# Mutational analysis of a minibinder against a cytochrome c5 family protein

The surface covered by the binder lay on a cytochrome c5 family protein from Sedimenticola sp. It comprised a partly helical segment, presenting methionine, glycine and valine, and an adjacent loop bearing valine, proline and alanine. The binder was a helical minibinder of 93 residues. All structures and binding outcomes described here were computed rather than measured.

Target sequence: MKKTIIALAAAGMVVFGMNAQARSGEDIYKTVCKNCHDAPMAAGVMAPEIGNKEQWAPRIAKGKDALYDVALHGSKVNPAMVARGTCADCSDDELKAAVDYMIDKSK

Starting binder sequence: GERRELFREMRRELERMIEAARRAYLVFKERGHEYAEYFDDYYKFFRRQLRRLERLEEPDDIDEEELRQLYERMRFNMMIYRLAMRKAMRRLR

This is the structural model for those sequences.
């Protein structure tokens, strides 16, 4: 069954090549955002630290759309928080998922 | 020795960053731009780090690995600050 073997390999290839699913918010956070948003670096770069409810409460109160806008377009008050968190290959949905992850950990 | 040179390098860089942050603060404050508060925060932060470094200058107060880790964190903070400064200066055009 030549086609069955090719189908398993093609399914494996399809899974690897066609199943390039969006990375989770946690994965994006850990690879892109963590360098500035984790302790101990956050304080030294004037970033809100993940898990810090006091720092995040006023930001969360602005609403998710405002936080997504900062992630996508950069901060108007902190020039170090650049558009897309420096991630050129992140999709908008991936960046929003990273924001959701940080909110979830920080409320 | 190597410890003394590391302290000299760290102090020199901190003094440079403090002065740069002070100047940036004044520029953006004169313009009423929200970046003024960011650079004031950095000014205060770098001044605190300089005072911390001056307290640690005694050779026996901090081990060499702790000093190296402090130096590396400071370099990262300074790298981010320089990026922020370049972006902020483009807004003055």
């Amino acid at each position: 069954m030549k086609k069955t073997i090719i189908a398993l390999a093609a399914a494996g290839m399809v899974v690897f090549g066609m199943n390039a699913q969006a990375r989770s918010g946690e994965d994006i956070y850990k690879t892109v955002c963590k360098n500035c948003h984790d302790a101990p670096m956050a304080a030294g770069v004037m970033a809100p630290e993940i898990g810090n409810k006091e720092q995040w409460a006023p930001r969360i109160a602005k609403g998710k759309d405002a936080l997504y806008d900062v992630a996508l377009h950069g901060s108007k008050v902190n020039p170090a928080m650049v558009a897309r968190g420096t991630c050129a290959d992140c999709s908008d949905d991936e960046l929003k998922a990273a924001v959701d992850y940080m909110i979830d950990k920080s409320k | 020795g190597e410890r003394r040179e590391l302290f000299r390098e760290m102090r020199r860089e901190l003094e440079r960053m403090i002065e740069a942050a002070r100047r940036a603060y004044l520029v953006f404050k004169e313009r009423g731009h929200e970046y003024a508060e960011y650079f004031d925060d950095y000014y205060k932060f770098f001044r605190r780090q300089l005072r911390r470094l001056e307290r640690l200058e005694e050779p026996d107060d901090i081990d060499e690995e702790e000093l190296r880790q402090l130096y590396e964190r400071m370099r990262f903070n300074m790298m981010i600050y320089r990026l922020a400064m370049r972006k902020a200066m483009r807004r003055l055009r």

In the starting model, binder helix 2 met the target loop around Pro79 through Glu34, Tyr35 and Tyr38, and covered target Gly44 to Met46 with Asp41, Tyr42 and Phe45. Binder helix 3 ran from Arg73 and Phe76, both against target Met41, to Ala84, Lys87 and Ala88, all against target Pro79. Each step mutated the best design so far, termed the parent sequence, and only a variant that ranked higher was carried forward.

## Tyrosine 35 to lysine and isoleucine 80 to leucine

The first step changed binder tyrosine 35 to lysine and isoleucine 80 to leucine, and the variant scored below the parent sequence. Tyr35 had rested against target Val77 and Pro79, and Ile80 against target Val45. The variant could not be placed reliably on the target. Either the loss of the ring or the altered branching might have disturbed these nonpolar contacts.

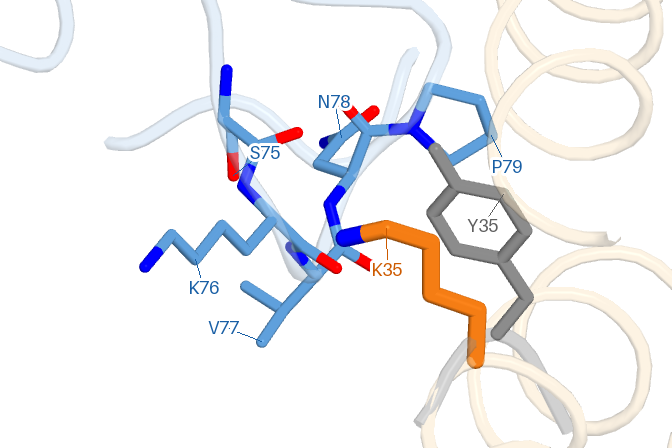
Tyrosine 35 to lysine is overlaid on the parent pose beside target Ser75 to Pro79, with the old side chain gray, the new one orange and target residues blue. Only one of the repeated predictions is pictured each time, with dashes for its possible hydrogen bonds; the description keeps to bonds found in a majority of the models.

## Glutamate 34 to aspartate and alanine 84 to arginine

Mutating binder glutamate 34 to aspartate and alanine 84 to arginine was predicted to impair binding. In the parent sequence, Glu34 touched target Val77, while Ala84 sat against target Pro79 and Ala80. No dependable pose emerged for the variant. A long, charged arginine might fit poorly where a methyl group had met the loop, although this step alone could not separate the mutations.

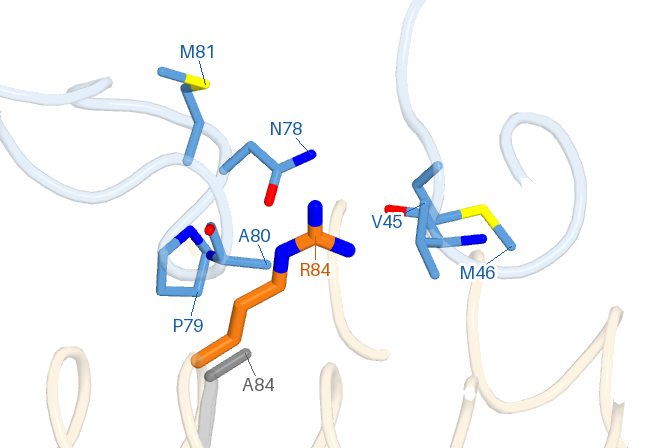
Alanine 84 to arginine is superimposed on the parent pose, with target Val45, Met46 and Asn78 to Met81.

## Leucine 83 to isoleucine

Changing binder leucine 83 to isoleucine left the ranking essentially unchanged. This helix 3 leucine had made no consistent target contact, and isoleucine only grazed target Val82. Binder Tyr38 gained a contact with target Ala80, without evident benefit.

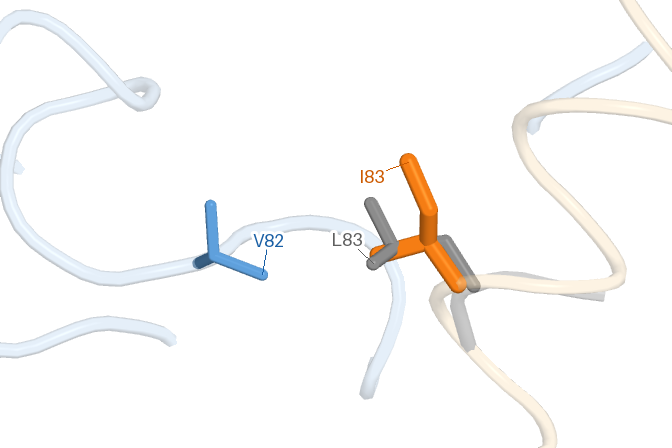
Leucine 83 to isoleucine is shown beside target Val82.

## Glutamate 34 to aspartate

On its own, binder glutamate 34 to aspartate had a neutral predicted effect. The shorter acidic side chain still lay against target Val77. This tolerance pointed to arginine 84 as the likelier cause of the earlier pair's decline.

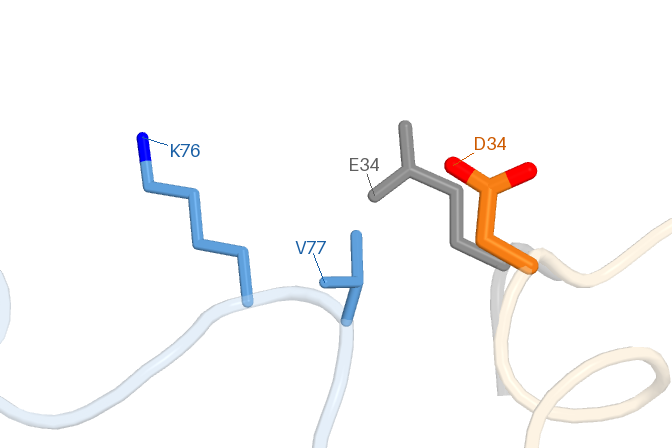
Glutamate 34 to aspartate is shown with target Lys76 and Val77.

## Glutamate 34 to tryptophan and phenylalanine 39 to valine

Together, binder glutamate 34 to tryptophan and phenylalanine 39 to valine were predicted to destabilize the complex. Of these helix 2 residues, Glu34 had contacted target Val77, whereas Phe39 had no regular target partner. The variant's placement was uncertain. The bulky indole may have crowded the loop, or the smaller valine may have loosened the binder's own packing.

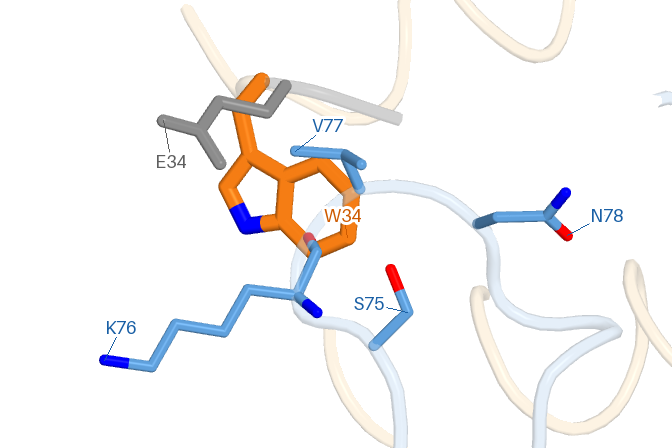
Glutamate 34 to tryptophan is laid over the parent pose near target Ser75 to Asn78.

## Histidine 33 to glutamate

A variant changing binder histidine 33 to glutamate scored about level with the parent sequence. Neither side chain at this loop position engaged the target consistently, which may explain why the added negative charge mattered little.

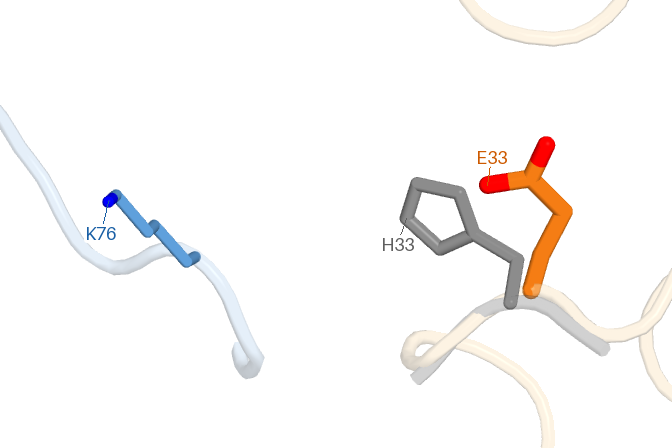
Histidine 33 to glutamate is drawn with target Lys76.

## Tyrosine 35 to arginine and phenylalanine 39 to threonine

The next step combined binder tyrosine 35 to arginine with phenylalanine 39 to threonine, and the predicted effect was negative. The ring that had covered target Val77 and Pro79 was gone, and no convincing arrangement of the complex was found. Both basic replacements of Tyr35 had thus accompanied a decline, consistent with a preference for an aromatic ring, but neither was tested alone.

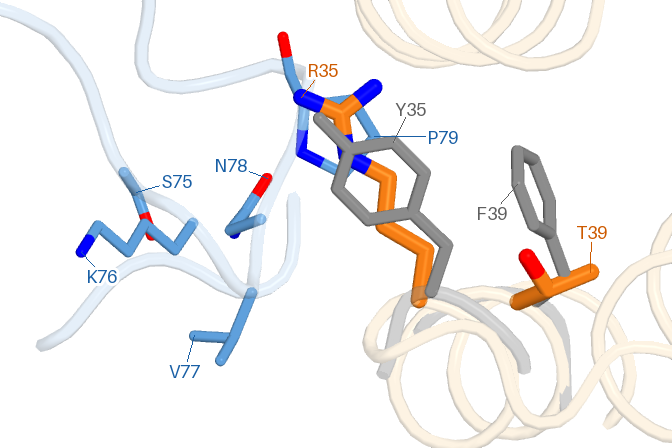
Tyrosine 35 to arginine and phenylalanine 39 to threonine are overlaid on the parent pose, with target Ser75 to Pro79.

## Phenylalanine 45 to tyrosine

Mutation of binder phenylalanine 45 to tyrosine was predicted to improve binding. The helix 2 ring kept its contacts with target Gly44 and Met46 and now also reached target Ala43, while binder Tyr42 and Phe76 lost contact with target Val45. The hydroxyl plausibly extended the ring's coverage of a patch left open by small alanine and glycine residues. This variant became the parent sequence.

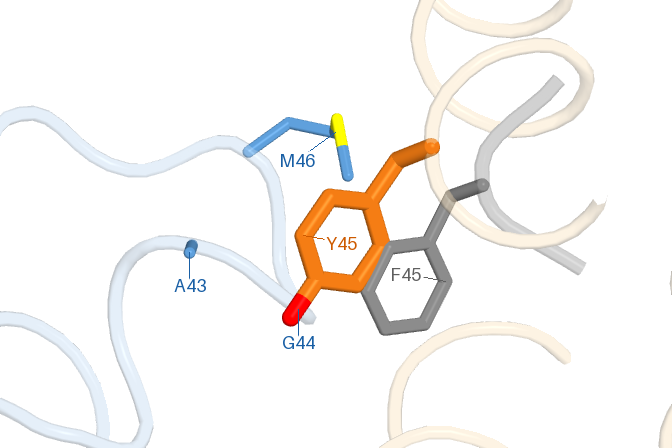
Phenylalanine 45 to tyrosine is shown against target Ala43, Gly44 and Met46.

## Arginine 73 to serine

With binder arginine 73 changed to serine, the design ranked lower. Arg73 had stretched from helix 3 across target Pro40 and Met41, and the variant lacked a well-defined binding pose. Since both partners were nonpolar, arginine had probably supplied packing surface that the short serine could not.

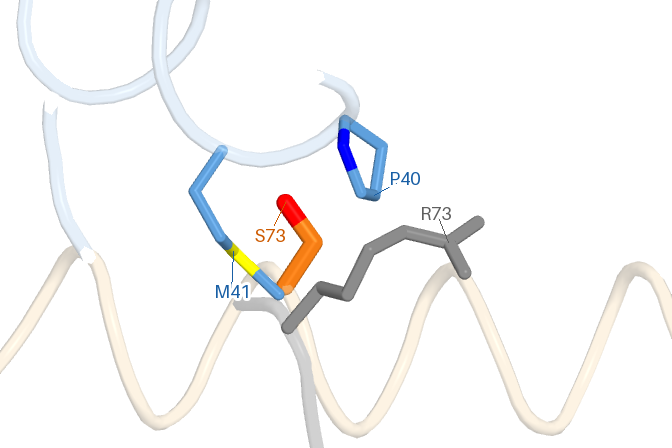
Arginine 73 to serine is shown with target Pro40 and Met41.

## Tyrosine 38 to phenylalanine

Binder tyrosine 38 to phenylalanine made little difference to predicted binding. The ring remained against target Met46, Asn78 and Pro79, suggesting that the hydroxyl was dispensable. Contacts were also gained between binder Asp41 and target Met46, and between binder Tyr42 and target Gly44 and Val45, but the mutation was not retained.

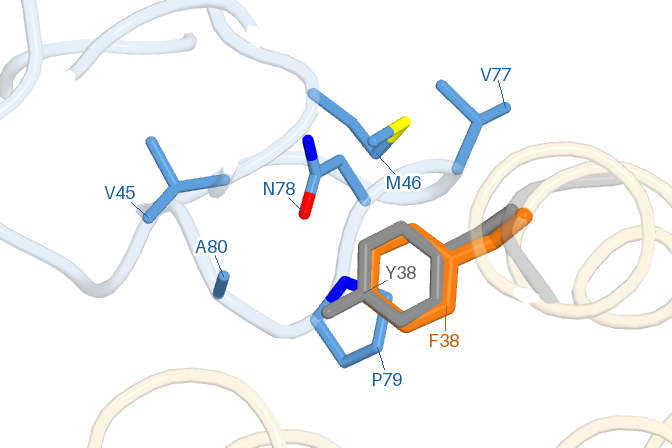
Tyrosine 38 to phenylalanine is drawn among target Val45, Met46 and Val77 to Ala80.

## Phenylalanine 76 to lysine

The variant changing binder phenylalanine 76 to lysine scored far below the parent sequence. Phe76 had lain against Asn35, Cys36 and Met41 in the helical part of the target site, and the variant could not be positioned with confidence. Sulfur-containing side chains pack well against aromatic rings, so a flexible, charged lysine was probably a poor substitute.

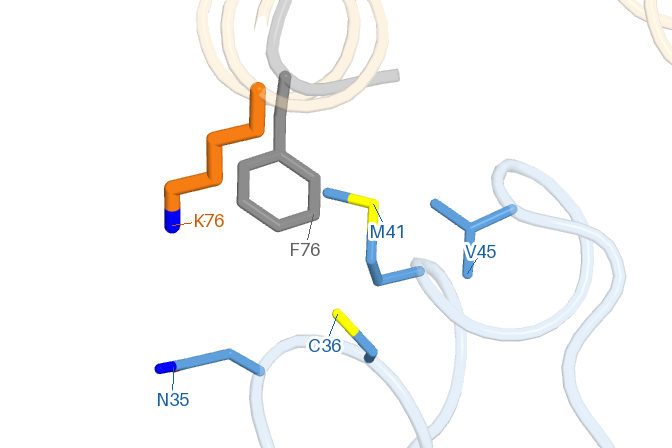
Phenylalanine 76 to lysine is shown with target Asn35, Cys36, Met41 and Val45.

## Phenylalanine 46 to asparagine

For binder phenylalanine 46 to asparagine, the predicted effect was positive. In the parent sequence, this helix 2 phenylalanine touched target Gly44. Asparagine made no persistent target contact, but binder Asn77 gained a hydrogen bond to the backbone of that glycine. Removing the ring may have allowed a better approach to the target backbone. Asn46 was carried forward with Tyr45.

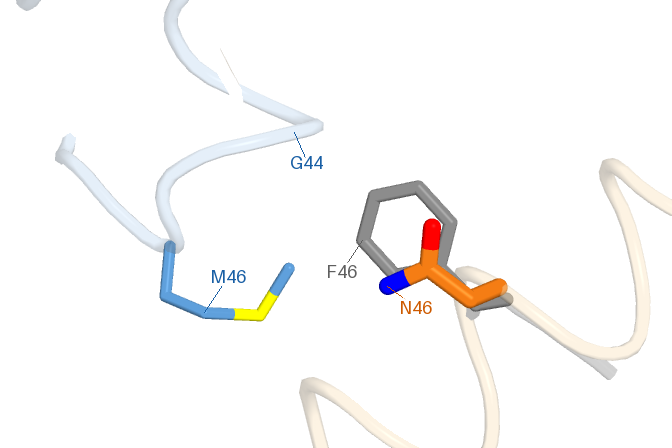
Phenylalanine 46 to asparagine is shown near target Gly44 and Met46.

## Tyrosine 38 to leucine and leucine 83 to valine

Changing binder tyrosine 38 to leucine and leucine 83 to valine was predicted to destabilize the complex severely. By this stage Tyr38 bridged target Met46 and the loop residues Asn78, Pro79 and Ala80, while Leu83 reached target Val82. The variant yielded no trustworthy pose. Given the earlier tolerance of phenylalanine at 38, loss of the ring was a plausible cause, though shortening residue 83 may also have contributed.

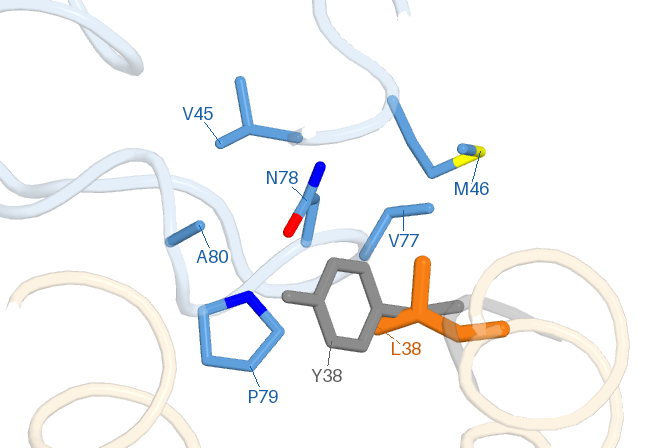
Tyrosine 38 to leucine is drawn with target Val45, Met46 and Val77 to Ala80.

## Tyrosine 81 to phenylalanine and lysine 87 to arginine

A step pairing binder tyrosine 81 to phenylalanine with lysine 87 to arginine, both on helix 3, ranked higher. Residue 81 had no consistent target contact in either form. Lys87 had touched target Pro79, whereas Arg87 lay against target Val82, and the hydrogen bond from binder Asn77 to target Gly44 disappeared. The gain could have reflected arginine's longer reach or altered packing within the binder, and neither mutation could be credited alone. Both entered the parent sequence.

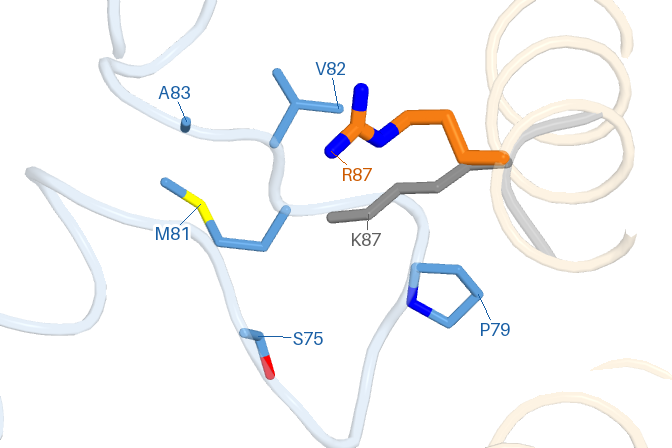
Lysine 87 to arginine is shown with target Ser75, Pro79 and Met81 to Ala83.

## Tyrosine 38 to phenylalanine and arginine 73 to phenylalanine

The combination of binder tyrosine 38 to phenylalanine and arginine 73 to phenylalanine ranked alongside the parent sequence. Both positions kept their target partners. Binder Phe39 gained contact with target Pro79, and binder Asn77 reached target Met41 while exchanging its packing against target Gly44 for a hydrogen bond to that residue's backbone. Set beside the serine result, this suggested that position 73 needed size more than charge.

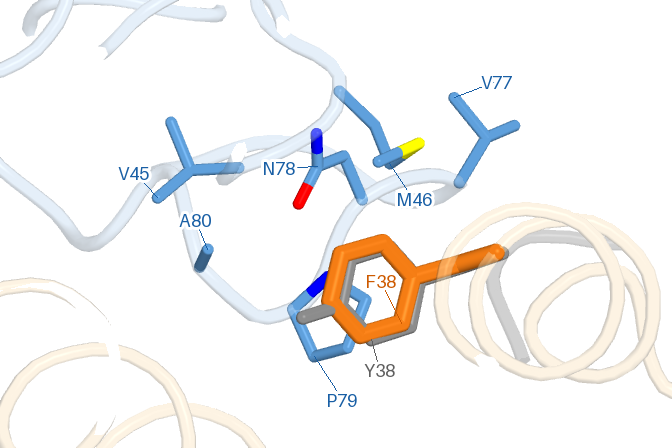
Tyrosine 38 to phenylalanine is shown beside target Val45, Met46 and Val77 to Ala80.

## Phenylalanine 39 to asparagine

Binder phenylalanine 39 to asparagine was predicted to impair binding greatly. Phe39 had only brushed target Pro79, asparagine held no steady contact, and binder Tyr35 lost its contact with target Lys76. These small changes did not explain so large a decline. Phe39 may instead have supported helix 2 within the binder, which would also fit the lower ranking of the pairs containing valine or threonine here.

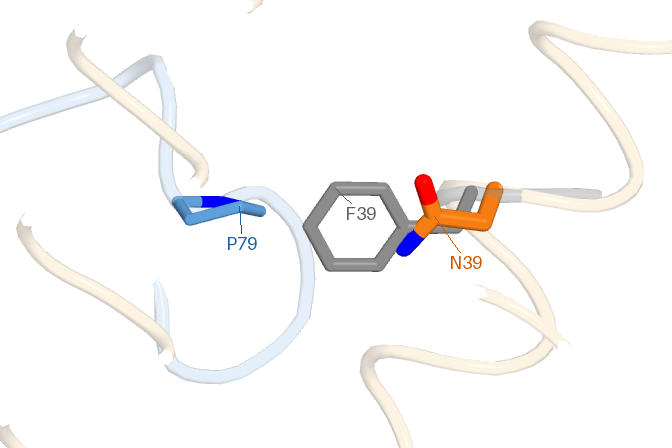
Phenylalanine 39 to asparagine is drawn with target Pro79.

## Alanine 24 to methionine

Mutating binder alanine 24 to methionine produced no appreciable change in rank. This helix 1 position lay away from the target in both forms. Although binder Arg87 gained a hydrogen bond to the backbone of target Ser75, the parent sequence was kept.

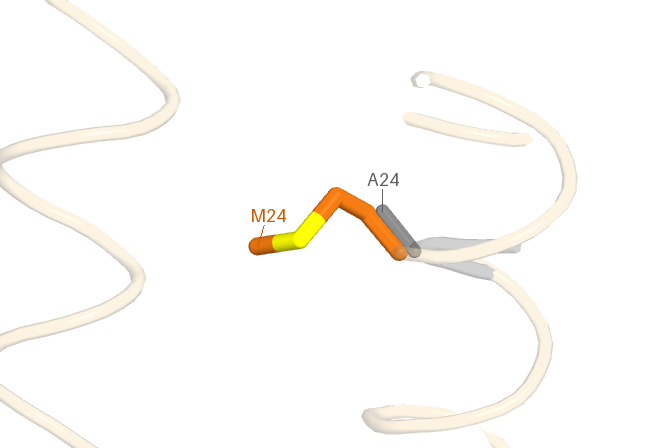
Alanine 24 to methionine is shown with no target residue near enough to be drawn.

## The resulting design and the preferences of the target

The best design carried phenylalanine 45 to tyrosine, phenylalanine 46 to asparagine, tyrosine 81 to phenylalanine and lysine 87 to arginine. It ranked far higher than the starting design, and its interface was predicted with confidence.

Final binder sequence: GERRELFREMRRELERMIEAARRAYLVFKERGHEYAEYFDDYYKYNRRQLRRLERLEEPDDIDEEELRQLYERMRFNMMIFRLAMRRAMRRLR

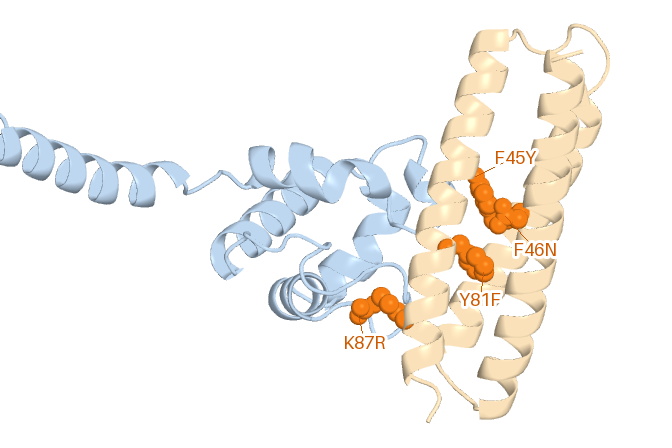
The whole final complex is shown with the target pale blue, the binder pale orange and side chains that differ from the start as orange spheres.

Overall, the predictions favored aromatic coverage of this largely nonpolar surface. The interface rested on binder Phe76 against target Asn35, Cys36 and Met41, on tyrosine or phenylalanine at binder position 38 between target Met46 and the Pro79 loop, and on binder Tyr45 over target Ala43, Gly44 and Met46. Binder position 73 suited a large side chain, arginine or phenylalanine, able to reach target Pro40 and Met41.

Elsewhere in the binder, the models preferred asparagine to phenylalanine at 46, but the reverse at 39, despite that ring's slight contact with the target. Support for Tyr35, Ile80, a small residue at 84, and Phe81 with Arg87 came from paired mutations and was less certain for each position. The predictions argued against lysine at 76, serine at 73 and removal of the ring at 39, and probably against arginine at 84 or loss of the rings at 35 and 38.